# Side-chain swaps in a nanobody against a ComFB family protein

The target was a late competence development ComFB family protein from Alteromonadaceae.

Target sequence: MGISEQIHNFNEFLVAEQLRDLRQLDELNDEQKLDLYCIVLNRLPARYVRHDVDALSSLSDEQRQHLQENIAIEINDALDFLLQDRRKETRDS

Starting nanobody, numbered sequentially rather than by an antibody scheme: QVQLVESGGGLVQAGGSLRLSCAASGSDTSRFLMGWYRQAPGKQRELVAAITGAGGTLYADSVKGRFTLSRDNAKNTVYLQMNSLKPEDTAVYYCNVLSYRVYWGQGTQVTVSS

Folding the sequences together gives this model.
Amino acid sequence: MGISEQIHNFNEFLVAEQLRDLRQLDELNDEQKLDLYCIVLNRLPARYVRHDVDALSSLSDEQRQHLQENIAIEINDALDFLLQDRRKETRDS
Amino acid sequence: QVQLVESGGGLVQAGGSLRLSCAASGSDTSRFLMGWYRQAPGKQRELVAAITGAGGTLYADSVKGRFTLSRDNAKNTVYLQMNSLKPEDTAVYYCNVLSYRVYWGQGTQVTVSS
């Protein structure tokens, strides 16, 4: 087993949690949601951990809110890109 | 903590115009997606229009060409200009902002008489 199979980017958990809670984004189709997820993760500083629950429990409430606010900014910037993204225009073939 | 206050609703004759305002307070919303949704009695809430932080807009097909969404970030406010109003536009109109959670206003009634 390689080391990469035993660690993962903690941001994947936080981003997925926030996107699930943003049900008003149901106006996006599944491909757009996946594109959103990728764009957001690529814009966040990587945070590799072995255990999401342990990493989460080590944050103060203030640190957690700060991370959530930064993730929200990146989600909104990604929505900006996707809603003006010409790739969306070319996928209807 | 974001608070949204809608204004500008009312009764108008078909073919008329209204301008809705949504003023945000509590924090700067200029970087966040803001939108207008509407809900008629007995129907599901539907998107009317949304505007991104960079000014990109999305409109429901039923309102394209008639409604225009804009934002004034200095006033932390978005505006929905509604022209050529039809009776089927009658609904409660809600503003929202997509932050780390979704914040909603209390809504403003728009009634279009034939």

All structures and binding outcomes here were predicted by a model, not measured.

## 1. F32→W

The binder's F32, in CDR1, lay against the target's I73 and N76. With tryptophan there, the mutant was about level with the starting design, which remained the incumbent. W32 packed only against I73, so the larger ring apparently had nothing extra to offer.

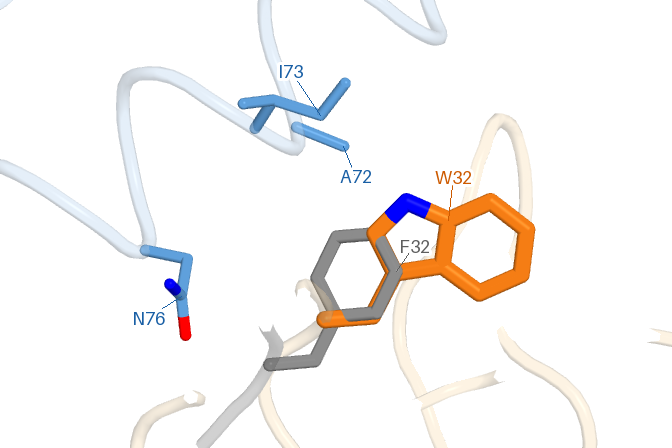
F32→W near target A72, I73 and N76, with the old side chain gray, the new one orange and target residues blue. The close-ups each come from a single predicted structure, whose polar contacts are dashed; only those that persist from model to model count as bonds in the text.

## 2. G56→F + Y59→R

In CDR2, G56 grazed target D80, while Y59 had no steady partner. The double mutant was superior by the score and became the incumbent. F56 packed against target L83 and Q84, and R59 formed a salt bridge with target D92, although binder T52 stopped packing against D80. Added burial or charge pairing could have helped, but neither swap was tested alone.

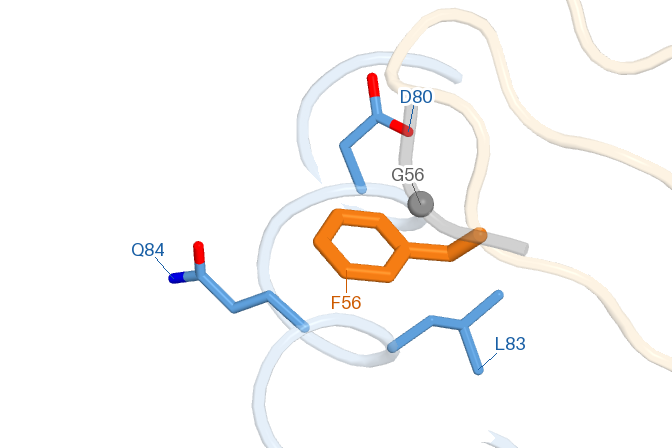
G56→F beside target D80, L83 and Q84.

## 3. F56→P

Proline replaced the ring resting on target L83 and Q84. The result was roughly a tie, and F56 stayed. P56 covered the same residues, while binder Y37 gained a hydrogen bond to target Q24 and the binder's G53 backbone gained one to D80. An aromatic ring seemed unnecessary here.

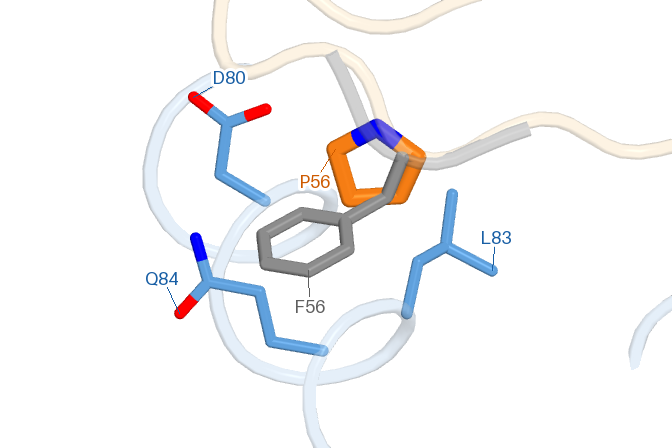
F56→P with target D80, L83 and Q84.

## 4. L58→V

L58, in CDR2, packed against target L83. Valine proved superior by the score and was carried forward. V58 kept that contact, and binder T52 now reached L83 too. The shorter side chain may have let the loop settle more closely around this leucine.

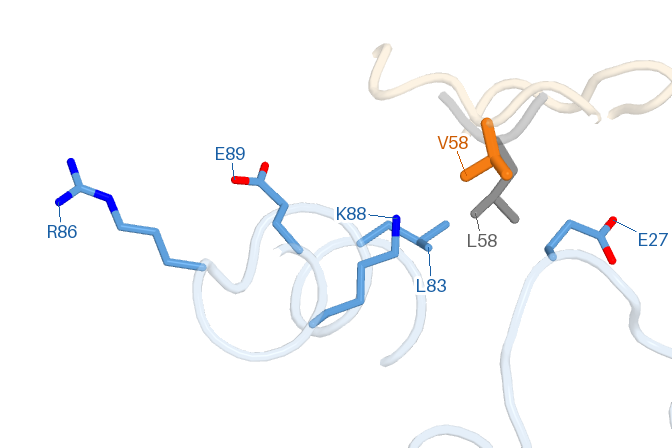
L58→V near target E27, L83 and R86.

## 5. L98→A

In CDR3, L98 leaned on target L22 and hydrogen-bonded through its backbone to target N76. The mutant was inferior by the score and was dropped. A98 retained both interactions, and binder L33, Y37 and N96 picked up target Q24, but L33 lost target L79 and T52 lost L83. Alanine probably filled too little space to preserve the surrounding fit.

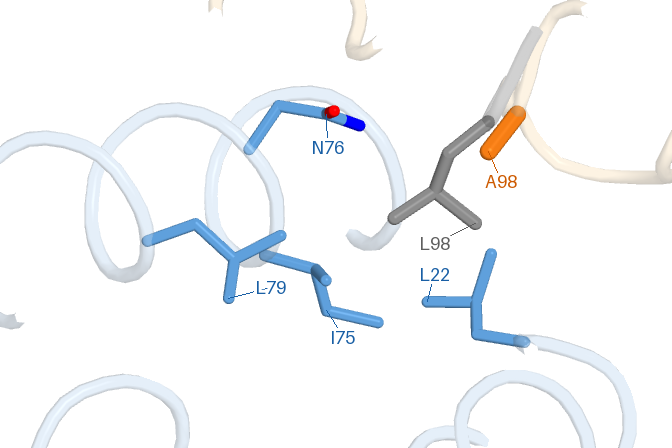
L98→A among target L22, I75, N76 and L79.

## 6. V102→T

V102, in CDR3, only brushed target D21. By the score, the threonine mutant was far inferior to the incumbent. The model could not place it confidently. Exchanging a methyl for a hydroxyl may have disturbed a nonpolar spot, though the faint original contact did not explain so large a loss.

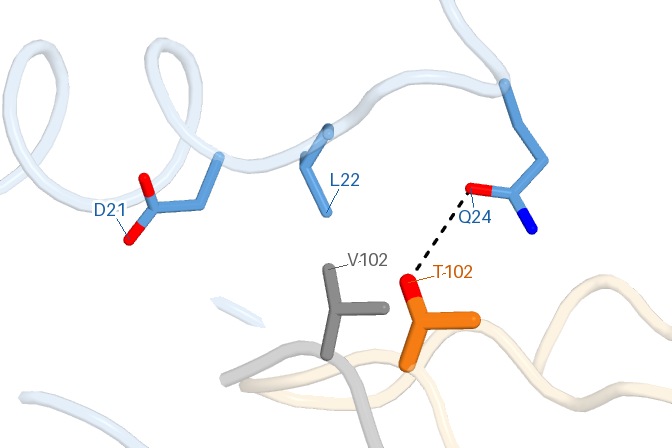
V102→T near target D21, L22 and Q24.

## 7. A50→Y

The small A50 of CDR2 sat against target E27. Tyrosine came out inferior by the score, so alanine stayed. Y50 reached target Q24 and L83 instead. Binder T52 shifted its packing from L83 to D80, and binder L33 lost target L79, suggesting that the ring crowded its neighbors.

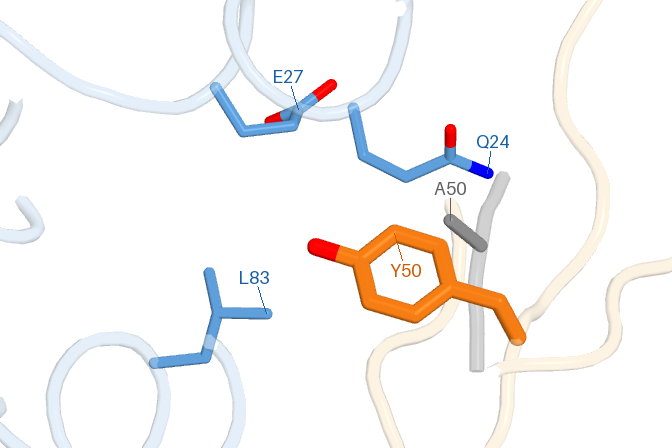
A50→Y with target Q24, E27 and L83.

## 8. D28→N + L98→A

D28, in CDR1, had no lasting target contact, while L98 met target L22 and N76. This pair was far inferior by the score and was discarded. N28 found no partner, A98 only skimmed L22 and N76, and binder L33 and T52 again lost target L79 and L83, respectively. Those losses echoed L98→A alone, but the contacts did not establish why the pair fell further.

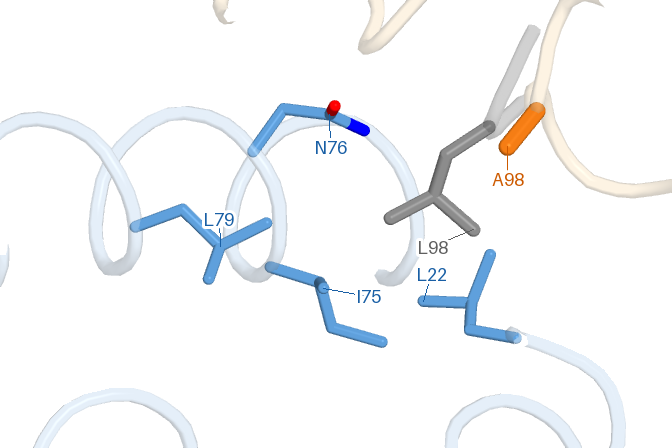
L98→A, one swap of the pair, near target L22, I75, N76 and L79.

## 9. L33→E

L33, in CDR1, packed against target L79 and made a backbone hydrogen bond to N76. Glutamate left the mutant far inferior by the score, and the incumbent stood. No reliable pose emerged. Burying a carboxylate against leucine, near the target's acidic E27, was probably costly.

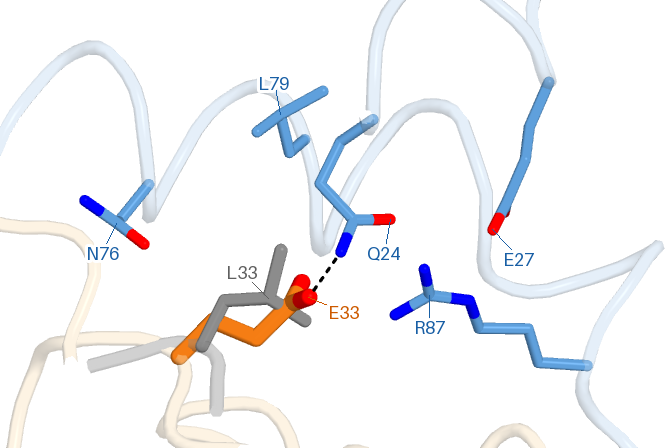
L33→E near target Q24, E27, N76 and L79.

## 10. D28→N

The swap at D28, which lacked a steady target partner, was next made alone. This mutant was superior by the score and took over as incumbent. N28 still made no stable contact, but binder R31 gained packing against target I73. Removing a negative charge may have suited the acidic target or altered CDR1 indirectly. The result also pointed to L98→A as the liability in the earlier pair.

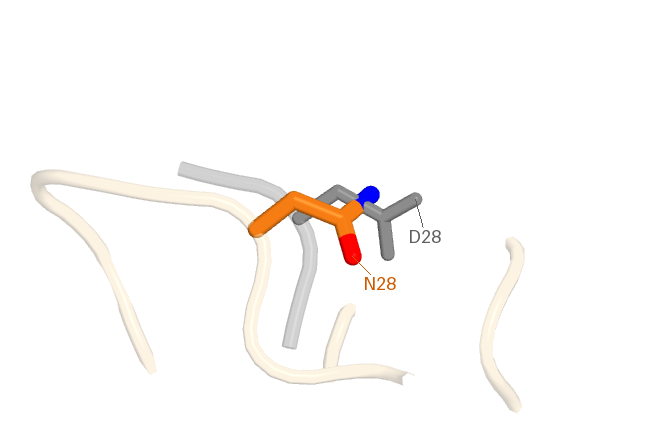
D28→N, with no target residue close enough to be drawn.

## 11. L98→R

In the new incumbent, L98 packed against target I75 and kept its backbone bond to N76. Arginine was far inferior by the score and was not retained. The model found no convincing arrangement for the complex. A long, charged side chain was presumably a poor match for this nonpolar patch.

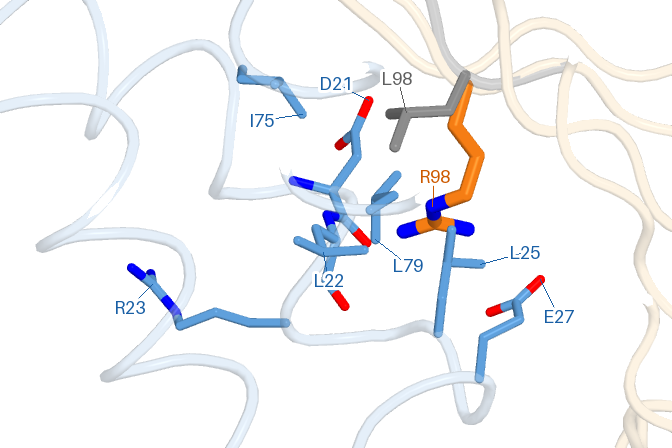
L98→R laid onto the earlier design's pose, near target D21, L22, I75 and L79.

## 12. L98→I

Leucine, with its contacts to target I75 and N76, was next exchanged for its isomer. The score put this mutant far below the incumbent, which stayed. I98 kept the backbone bond but packed against target L22. Contacts shuffled elsewhere: binder F32 replaced R31 on target I73, and binder L33 moved from target E27 to L25. Branching nearer the backbone probably spoiled the fit, implying that hydrophobicity alone was insufficient.

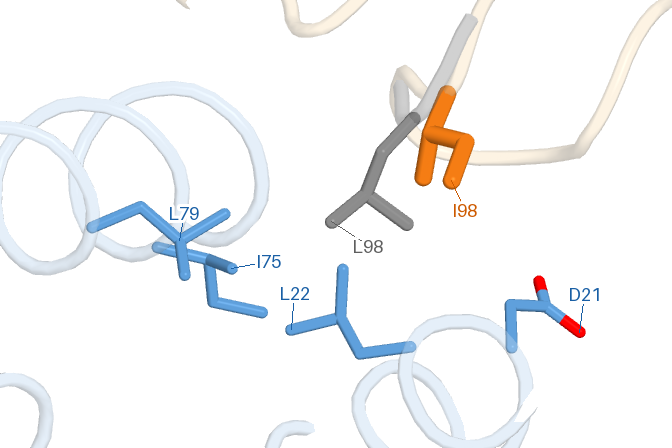
L98→I among target L22, I75 and L79.

## 13. T57→D

T57, in CDR2, had no consistent contact with the target. The aspartate mutant was far inferior by the score and was set aside. D57 formed a salt bridge with target R87, but the pose shifted. Binder L33 and Y37 turned to target Q24, with L33 losing E27 and L79 and Y37 losing L25. The new ion pair apparently did not repay the lost packing.

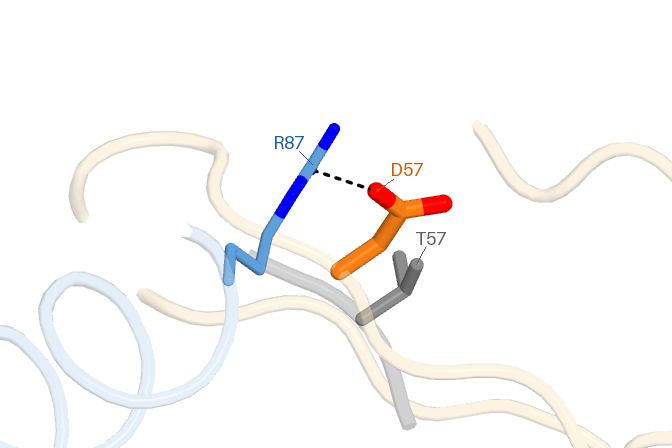
T57→D beside target R87.

## 14. T57→G + V58→G

T57 lacked a steady partner, whereas V58 rested on target L83. With glycine at both positions, the mutant was far inferior by the score, and both swaps were dropped. Its placement was uncertain. Lost packing or a more flexible backbone could have been responsible, and the two swaps could not be separated.

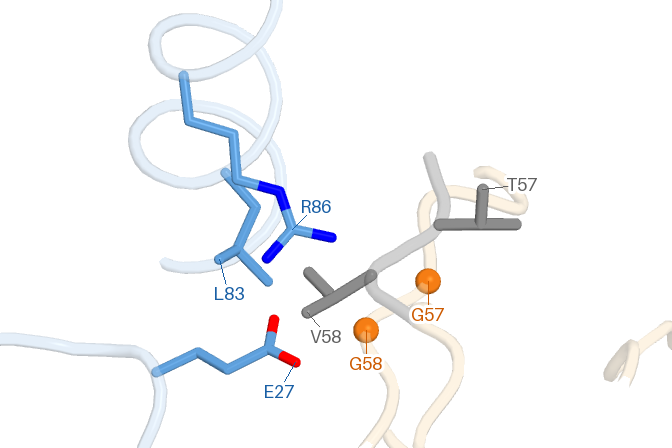
T57→G + V58→G near target E27, L83 and R86.

## 15. R101→D

R101, in CDR3, made only glancing contact with target D21. Reversing its charge gave a mutant far inferior by the score, so arginine remained. No dependable pose was obtained. Repulsion from D21 was a plausible cause, since charges act beyond the range of direct contact.

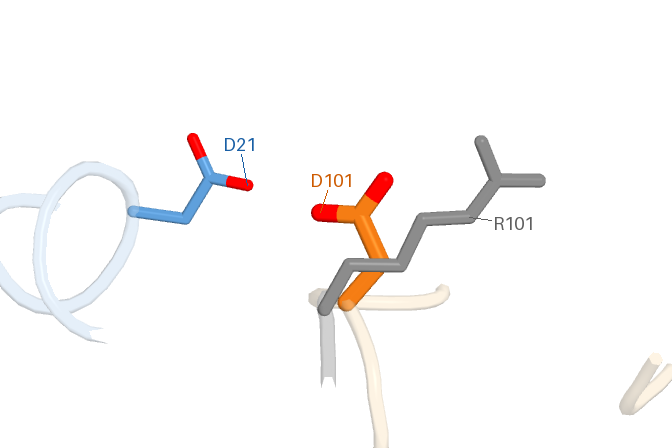
R101→D beside target D21.

## 16. L98→Y

Tyrosine replaced the leucine that met target I75 and N76. The mutant proved far inferior by the score, leaving the incumbent in place. Y98 kept the backbone bond, hydrogen-bonded to target Q18 and packed against L22, A72, I75 and N76. However, the pose moved, binder Y37 lost its hydrogen bonds to target D26 and E27, and binder L33 lost E27. The bulky ring seemed to gain local contacts at the expense of the wider fit.

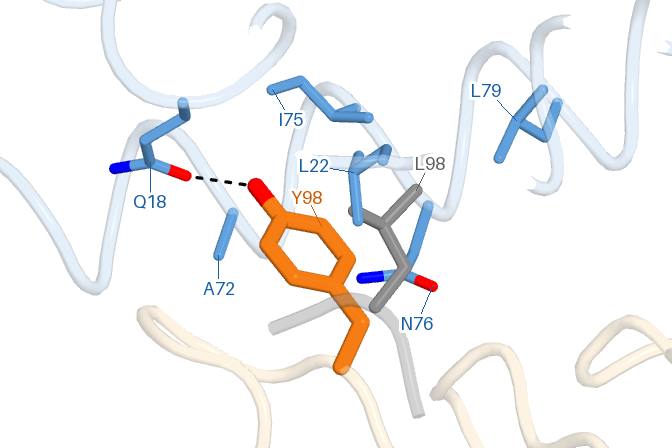
L98→Y with target Q18, L22, A72, I75 and N76.

## 17. Y100→T

Y100, in CDR3, packed against target Q18 and Q68. Threonine was superior by the score and was kept. T100 lay against target Q68 and E69. A compact polar side chain may have suited this polar surface better than a large ring, although the contacts alone did not settle the reason.

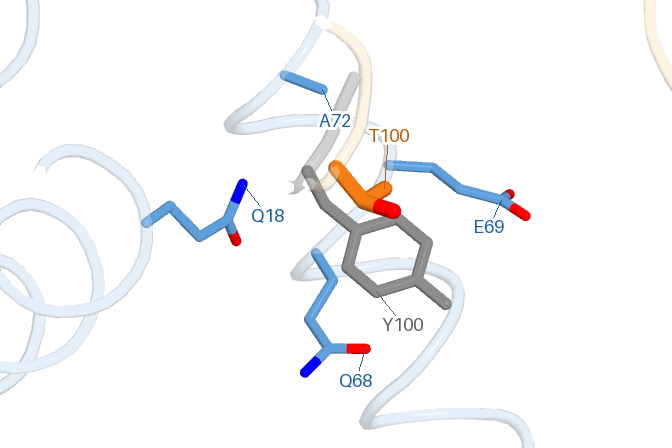
Y100→T near target Q18, Q68, E69 and A72.

## What the predictions favored

The best design carried D28→N + G56→F + L58→V + Y59→R + Y100→T. It was far superior to the start by the score, and its interface was predicted with moderate confidence.

Final sequence: QVQLVESGGGLVQAGGSLRLSCAASGSNTSRFLMGWYRQAPGKQRELVAAITGAGFTVRADSVKGRFTLSRDNAKNTVYLQMNSLKPEDTAVYYCNVLSTRVYWGQGTQVTVSS

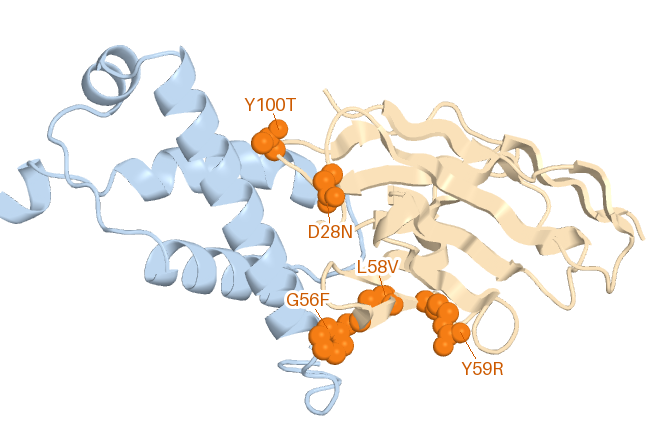
The final complex, with the target pale blue, the binder pale orange and side chains that differ from the start as orange spheres.

Polar anchors ran along one target helix. Binder R31 paired with target D77, the backbones of binder L33 and L98 bonded to N76, and binder T52, G53 and A54 bonded to D80. On the target's L25–E27 loop, framework Y37 supplied hydrogen bonds and packing, supported by binder L47 and W104.

Around these anchors, the predictions favored closely fitted nonpolar side chains: leucine at binder position 33 against target L79, a small alanine at 50, phenylalanine or proline at 56 and valine at 58 over target L83, and valine at 102 by target D21 and L25. Position 98 preferred leucine to every alternative tried. They also favored neutral asparagine at 28, compact threonine at 100 and positive arginine at 101.

The changes to avoid were acidic residues at 33, 57 or 101, a hydroxyl at 102, paired glycines at 57 and 58, and bulky rings at 50 or 98. New contacts did not improve predicted binding when they displaced the surrounding fit.